# Fitting a nanobody to a bacterial plasmid stabilization protein

A phenylalanine stands out on one helix of this bacterial plasmid stabilization protein, with a short strand on one side and a glutamate-rich helix on the other. This surface is the target of a nanobody that we follow variant by variant. The structures and outcomes described here are all computed predictions, and none is a measurement.

Target sequence: MPGTYRVLTTPAFEREFRKLVRKNPEIKNYLEQTVEIIETDPQNVTRSHDIKQLKDVKPGDGQFRLRKGDWRFRYDVSGRDVVLHSFRHRREAYR

Starting nanobody: QVQLQESGGGLVQAGGSLRLSCKASGITSIISVTTWYRQAPGKERELVALIVGPSFTFTVDSVKGRFTISRDNVQNTVYLEMNNLKPEDTAVYYCNAFISSLGRHYWGQGTQVTVSS

Numbering runs sequentially along each chain, without an antibody numbering scheme. The phenylalanine is target F17, and the acidic helix carries K28, E32, V35, E36 and E39. Mutations are always in the nanobody, and each variant is compared with its parent, the best design so far.

## CDR1 and the acidic helix

The first variant is T35Y, at a CDR1 threonine that rests against target K28. The mutation is predicted to be deleterious. No reliable binding arrangement emerges, perhaps because a tyrosine ring needs more room than the space beside the lysine offers.

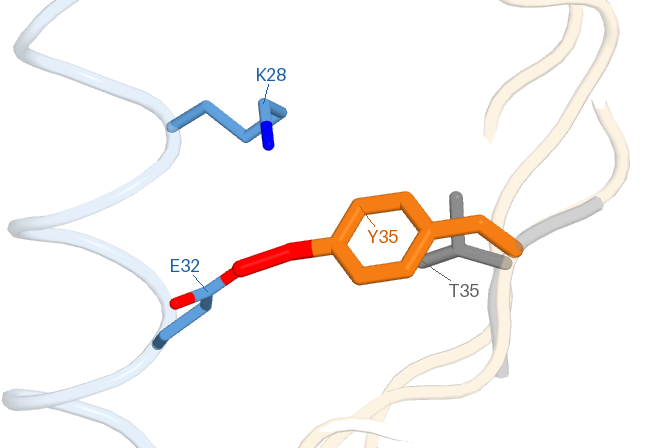
T35Y near target K28 and E32, with the old side chain in gray, the new one in orange and target residues in blue. Only one of the repeated predictions is pictured each time, with dashes for its possible hydrogen bonds; some don't hold up in repeat predictions, and the text doesn't count them.

S32Y replaces a CDR1 serine that hydrogen-bonds to target E39. Predicted affinity falls, and the nanobody's placement becomes uncertain. Tyrosine keeps a hydroxyl but holds it much farther from the backbone, so the short reach of serine may be what suits this glutamate.

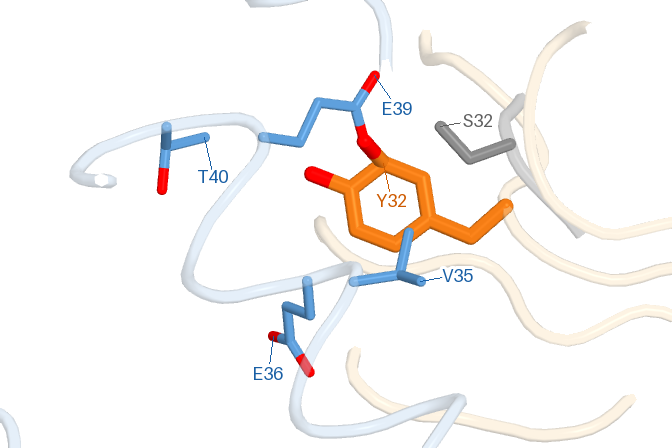
S32Y beside target V35, E36, E39 and T40.

## CDR2, from the strand to F17

The next variant combines S32N, S55D and F56Y. S32 has its hydrogen bond to target E39, while in CDR2, S55 grazes target E14 and F56 nestles among target T9, F13, E14 and F17. The predicted effect is strongly negative, with no dependable model of the complex. A hydroxyl may be unwelcome among the target's phenylalanines, but any of these mutations could contribute.

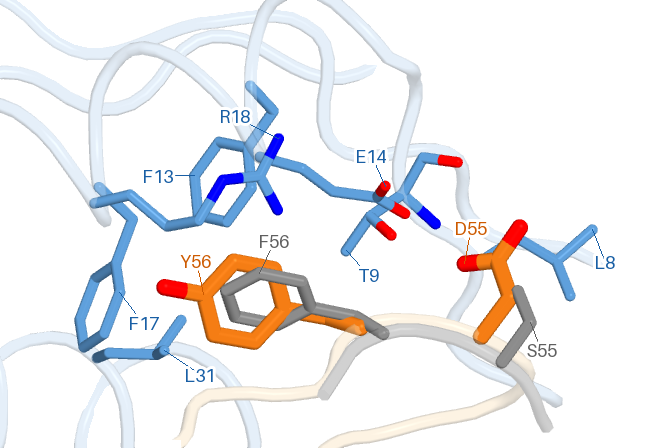
F56Y and S55D near target F13, E14 and F17, with the variant superimposed on the parent's pose.

S55D on its own changes only the serine that skims target E14. It is predicted to be neutral, and the parent stays. The aspartate puts a negative charge near E14, and nanobody H105 loses its hydrogen bond to target E32, with little net effect. The previous loss therefore probably involves S32N or F56Y.

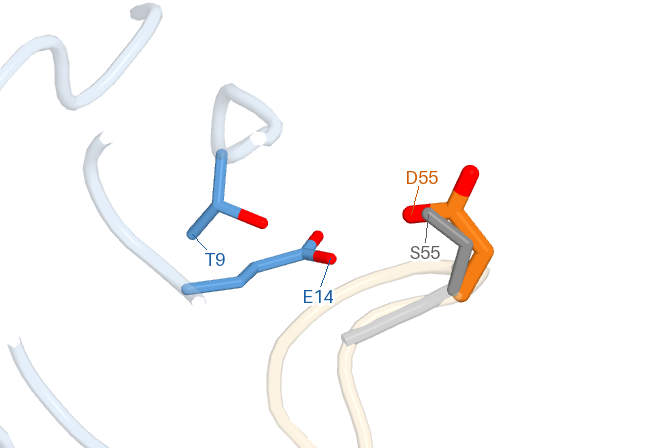
S55D next to target T9 and E14.

P54V, S55R and T57A come together in CDR2, where P54 leans on L8 in the target's strand, and S55 and T57 lightly touch target E14 and R18, respectively. This variant is predicted to weaken binding. Arginine might seem a natural partner for E14, but the model settles on no clear arrangement, and the cause remains unresolved.

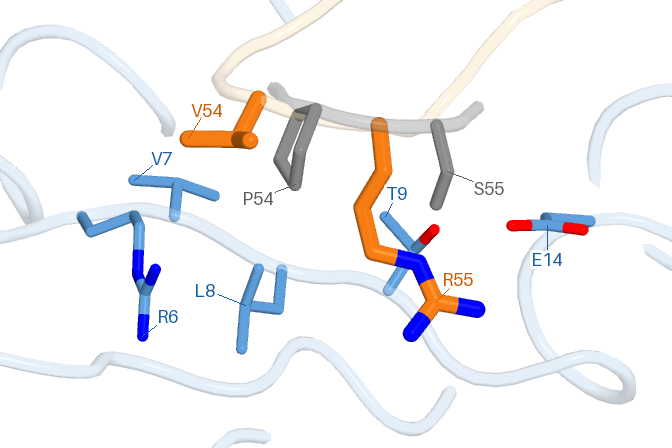
P54V and S55R alongside target R6, V7, L8, T9 and E14.

Another variant carries V33T, F56K and F58Y. V33 in CDR1 meets target E32, F56 sits by target F13 and F17, and F58 in CDR2 lies across target F17, R18 and V21. Predicted affinity falls sharply, and the complex cannot be modelled with confidence. Placing a charged lysine in an aromatic patch is a plausible cause, though it is not tested alone.

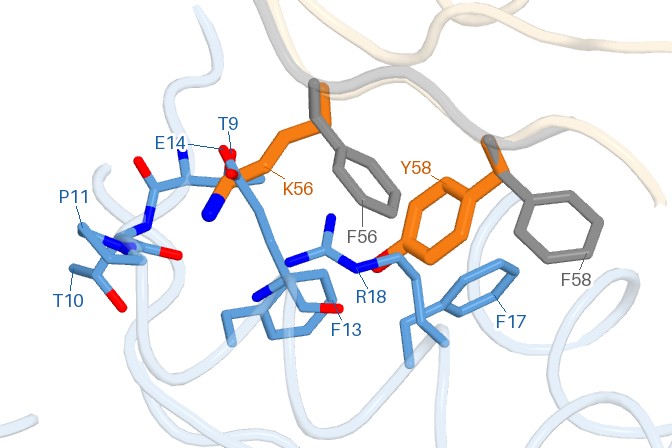
F58Y and F56K near target F13, E14, F17 and R18, with the variant overlaid on the parent's pose.

P54V and F58Y return, now with H105T in CDR3. The old residues contact target L8, the patch around target F17, and target E32 (through a hydrogen bond), respectively. The combination is predicted to be beneficial and becomes the parent.

V54 touches target R6 as well as L8, and its backbone hydrogen-bonds to that of target V7. Proline lacks a backbone NH and restricts the chain, so replacing it may let CDR2 pair with the strand. Y58 keeps the contacts of the phenylalanine, while T105 only brushes E32. The strand pairing is an attractive explanation, although no mutation is isolated. Evidently P54V and F58Y can both be tolerated, which shifts suspicion to their earlier companions.

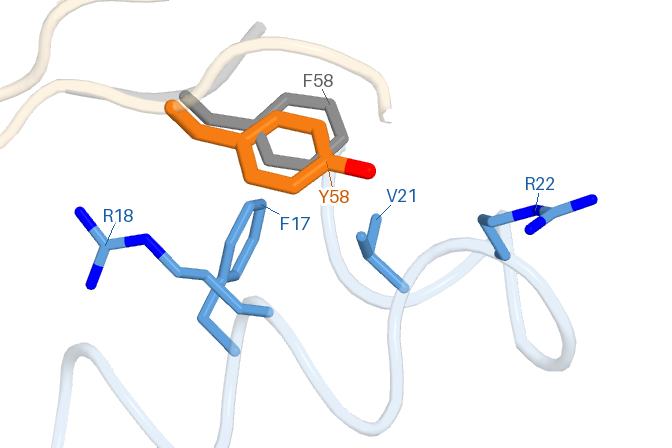
F58Y against target F17, R18, V21 and R22.

## CDR3 and the flanking helices

F98L changes a CDR3 phenylalanine that lies against target E32 and E36. The mutation is predicted to stabilize the complex and is carried forward. L98 keeps the contact with E32 and reaches target V35. A smaller aliphatic side chain probably fits better against this hydrophobic spot between the glutamates.

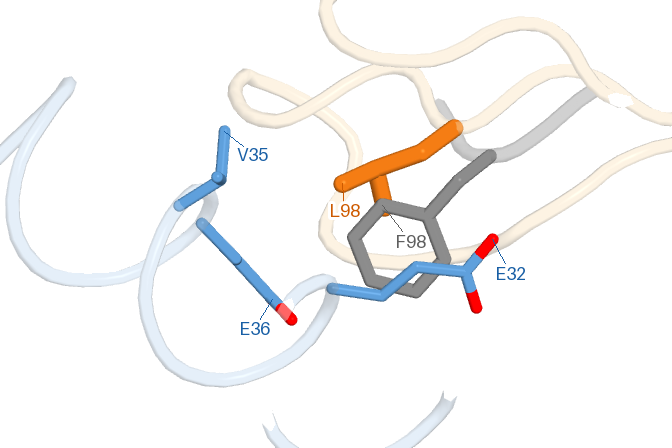
F98L facing target E32, V35 and E36.

The following variant joins T35F, Y58L and S100N. In the parent, T35 both touches and hydrogen-bonds to target K28, and Y58 covers target F17, R18 and V21. S100 in CDR3 sits against target E36 and E39, hydrogen-bonding to the latter. The set is predicted to be strongly deleterious and yields no trustworthy structure. T35F echoes T35Y in putting a ring beside K28, but losing the ring at 58 or enlarging residue 100 may also matter.

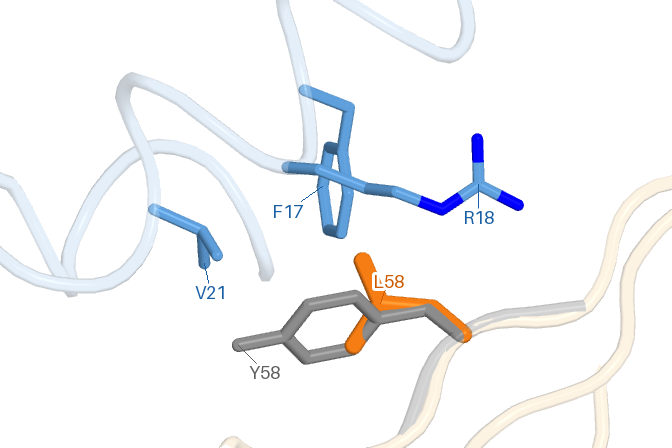
Y58L near target F17, R18 and V21, with the variant placed on the parent's pose.

V54L, S100V and T105M alter the valine on the target's strand, the serine bonded to target E39 and the threonine at the fringe of target E32. Together they are predicted to weaken binding greatly. The nanobody's position is left uncertain. Valine cannot supply the serine's side-chain hydrogen bond, which may account for part of the loss.

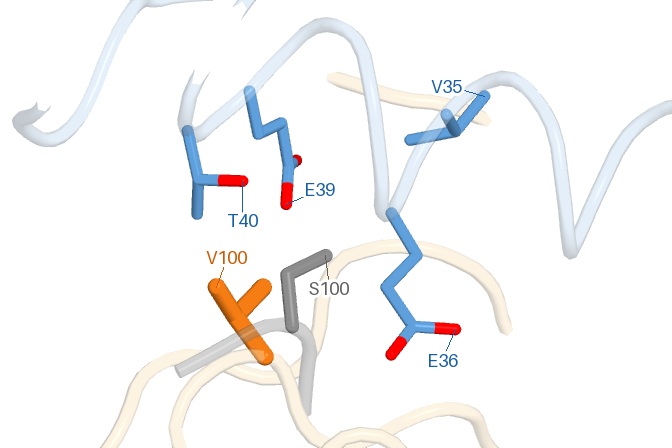
S100V beside target V35, E36, E39 and T40.

S32I, L50Y and S100D replace both serines bonded to target E39, along with a CDR2 leucine that contacts target F17 and K28. The predicted effect is large and negative, and no convincing complex forms in the model. Isoleucine has no hydroxyl to offer E39, aspartate would bring negative charge to an acidic surface, and tyrosine may crowd the leucine's site. Their contributions cannot be separated.

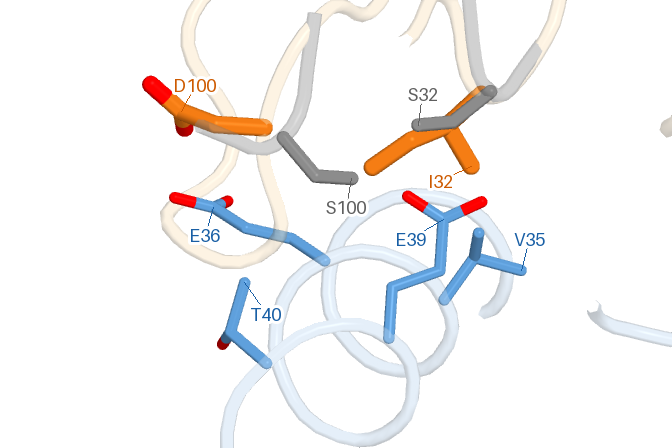
S100D and S32I near target E36 and E39, with the variant aligned to the parent's pose.

## The strand and the edges of the site

I30R and I31M change neighboring CDR1 isoleucines, neither of which has a steady contact with the target. Predicted affinity rises, and this variant becomes the parent. R30 forms a salt bridge with target E39 and a hydrogen bond to the backbone of target Y5, while M31 makes no lasting contact. The long, positive arginine is the likelier contributor, since it can span the acidic helix and the loop before the strand, but the pair is only tested together.

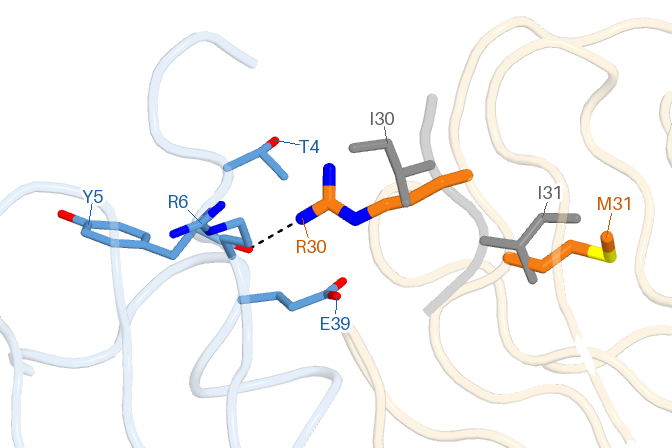
I30R and I31M near target T4, Y5, R6 and E39.

G53E adds a side chain to a CDR2 glycine that just reaches target V7. It is predicted to destabilize the complex severely. E53 presses against V7 and brings its charge close to target E39. Nanobody V54 loses its backbone bond to V7 and its contact with R6, and L50 loses touch with target K28. A new hydrogen bond from nanobody N96 to K28 does not compensate. Bulk and charge repulsion probably combine to disturb the strand pairing.

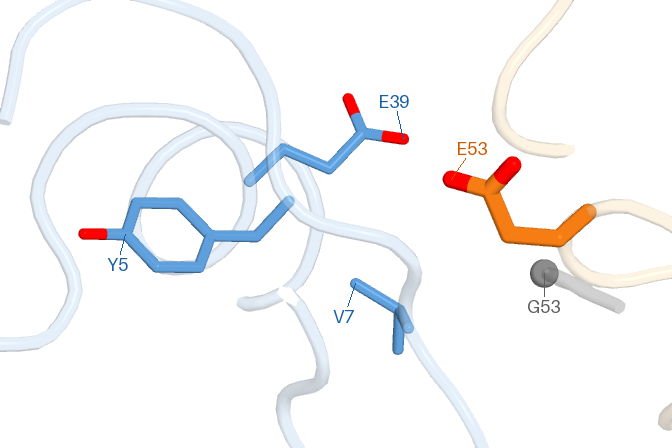
G53E among target Y5, V7 and E39.

S101A changes a CDR3 serine with no consistent target contact. Predicted affinity is essentially unchanged, and the parent is retained. The alanine also stays clear of the target, so the hydroxyl appears to contribute little.

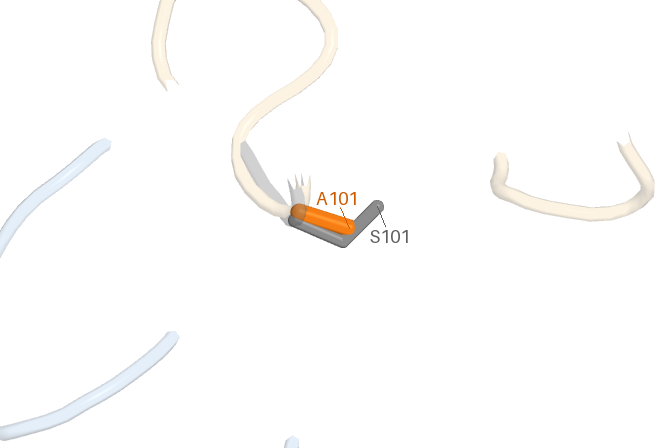
S101A, with no target residue close enough to be drawn.

V54I, F56Y and L98H affect the valine paired with the target's strand, the ring beside target F13 and F17, and the leucine now touching target E32, V35 and E36. The variant is predicted to be highly deleterious. I54 loses the strand contacts and only grazes target T4 and E39, Y56 loses F17, and H98 gives up V35 while hydrogen-bonding to E36. Nanobody N96 gains a bond to target K28, but S32 and T35 lose their hydrogen bonds and V33 loses contact with V35. Such widespread change suggests a shifted fit that cannot be assigned to one mutation.

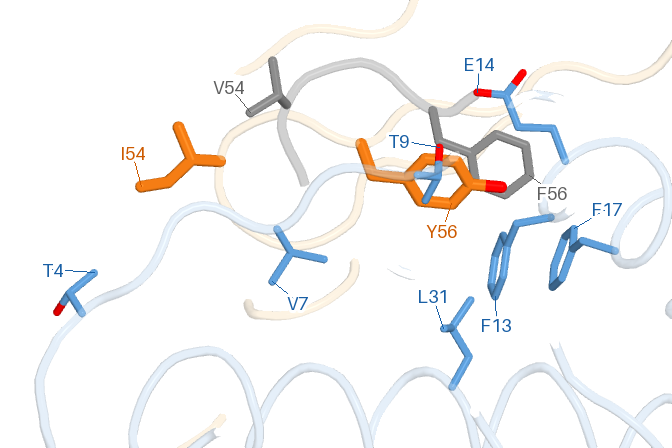
F56Y and V54I near target V7, T9, F13, E14 and F17.

L50K, V54Y and G103K replace the leucine against target F17 and K28, the valine on the strand, and a CDR3 glycine that skims target E36. Predicted affinity drops steeply. Y54 preserves the strand contacts, K103 remains peripheral, and nanobody F56 gains target L31. K50 trades the leucine's contacts for a salt bridge with target E32, while nanobody T35 and framework Y37 lose their hydrogen bonds to K28. The new lysine may displace the target's own, at a cost the salt bridge does not repay.

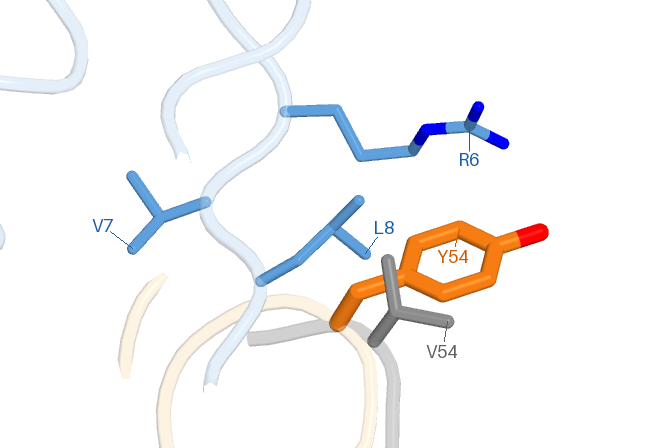
V54Y along target R6, V7 and L8.

## The assembled interface

The best design carries I30R, I31M, P54V, F58Y, F98L and H105T. It is predicted to bind far more strongly than the starting nanobody, and its interface is modelled with confidence.

Final nanobody: QVQLQESGGGLVQAGGSLRLSCKASGITSRMSVTTWYRQAPGKERELVALIVGVSFTYTVDSVKGRFTISRDNVQNTVYLEMNNLKPEDTAVYYCNALISSLGRTYWGQGTQVTVSS

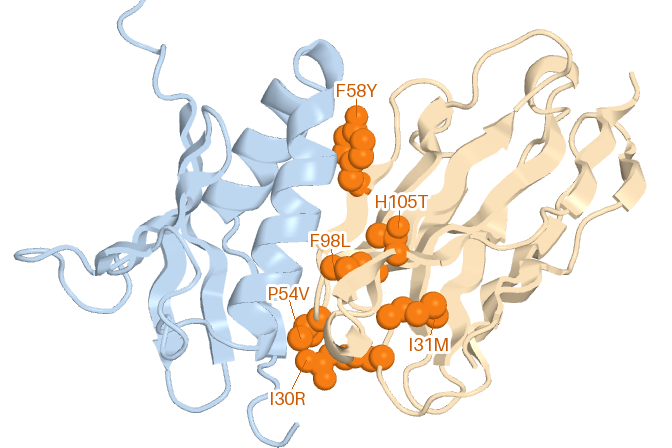
The whole final complex, with the target in pale blue, the nanobody in pale orange and side chains that differ from the start as orange spheres.

Around target F17, the predictions favor hydrophobic and aromatic cover from nanobody L50, F56 and Y58, with the backbone of T57 bonded to target R18. Along the strand, they favor glycine at nanobody position 53 and valine at 54, whose backbone pairs with target V7.

On the acidic helix, the favored design holds target K28 with nanobody T35 and Y37, flanked by L47 and L50, and covers target V35 with V33 and L98. Target E39 is met by the small hydroxyls of S32 and S100 and the positive charge of R30.

The predictions argue most directly against tyrosine at nanobody positions 32 and 35 and glutamate at 53. Evidence from combined mutations also cautions against replacing L50, F56 or S100, whereas the changes tried alone at 55 and 101 make little difference. Added charge appears most useful at the rim, where it can find a partner without disturbing existing contacts.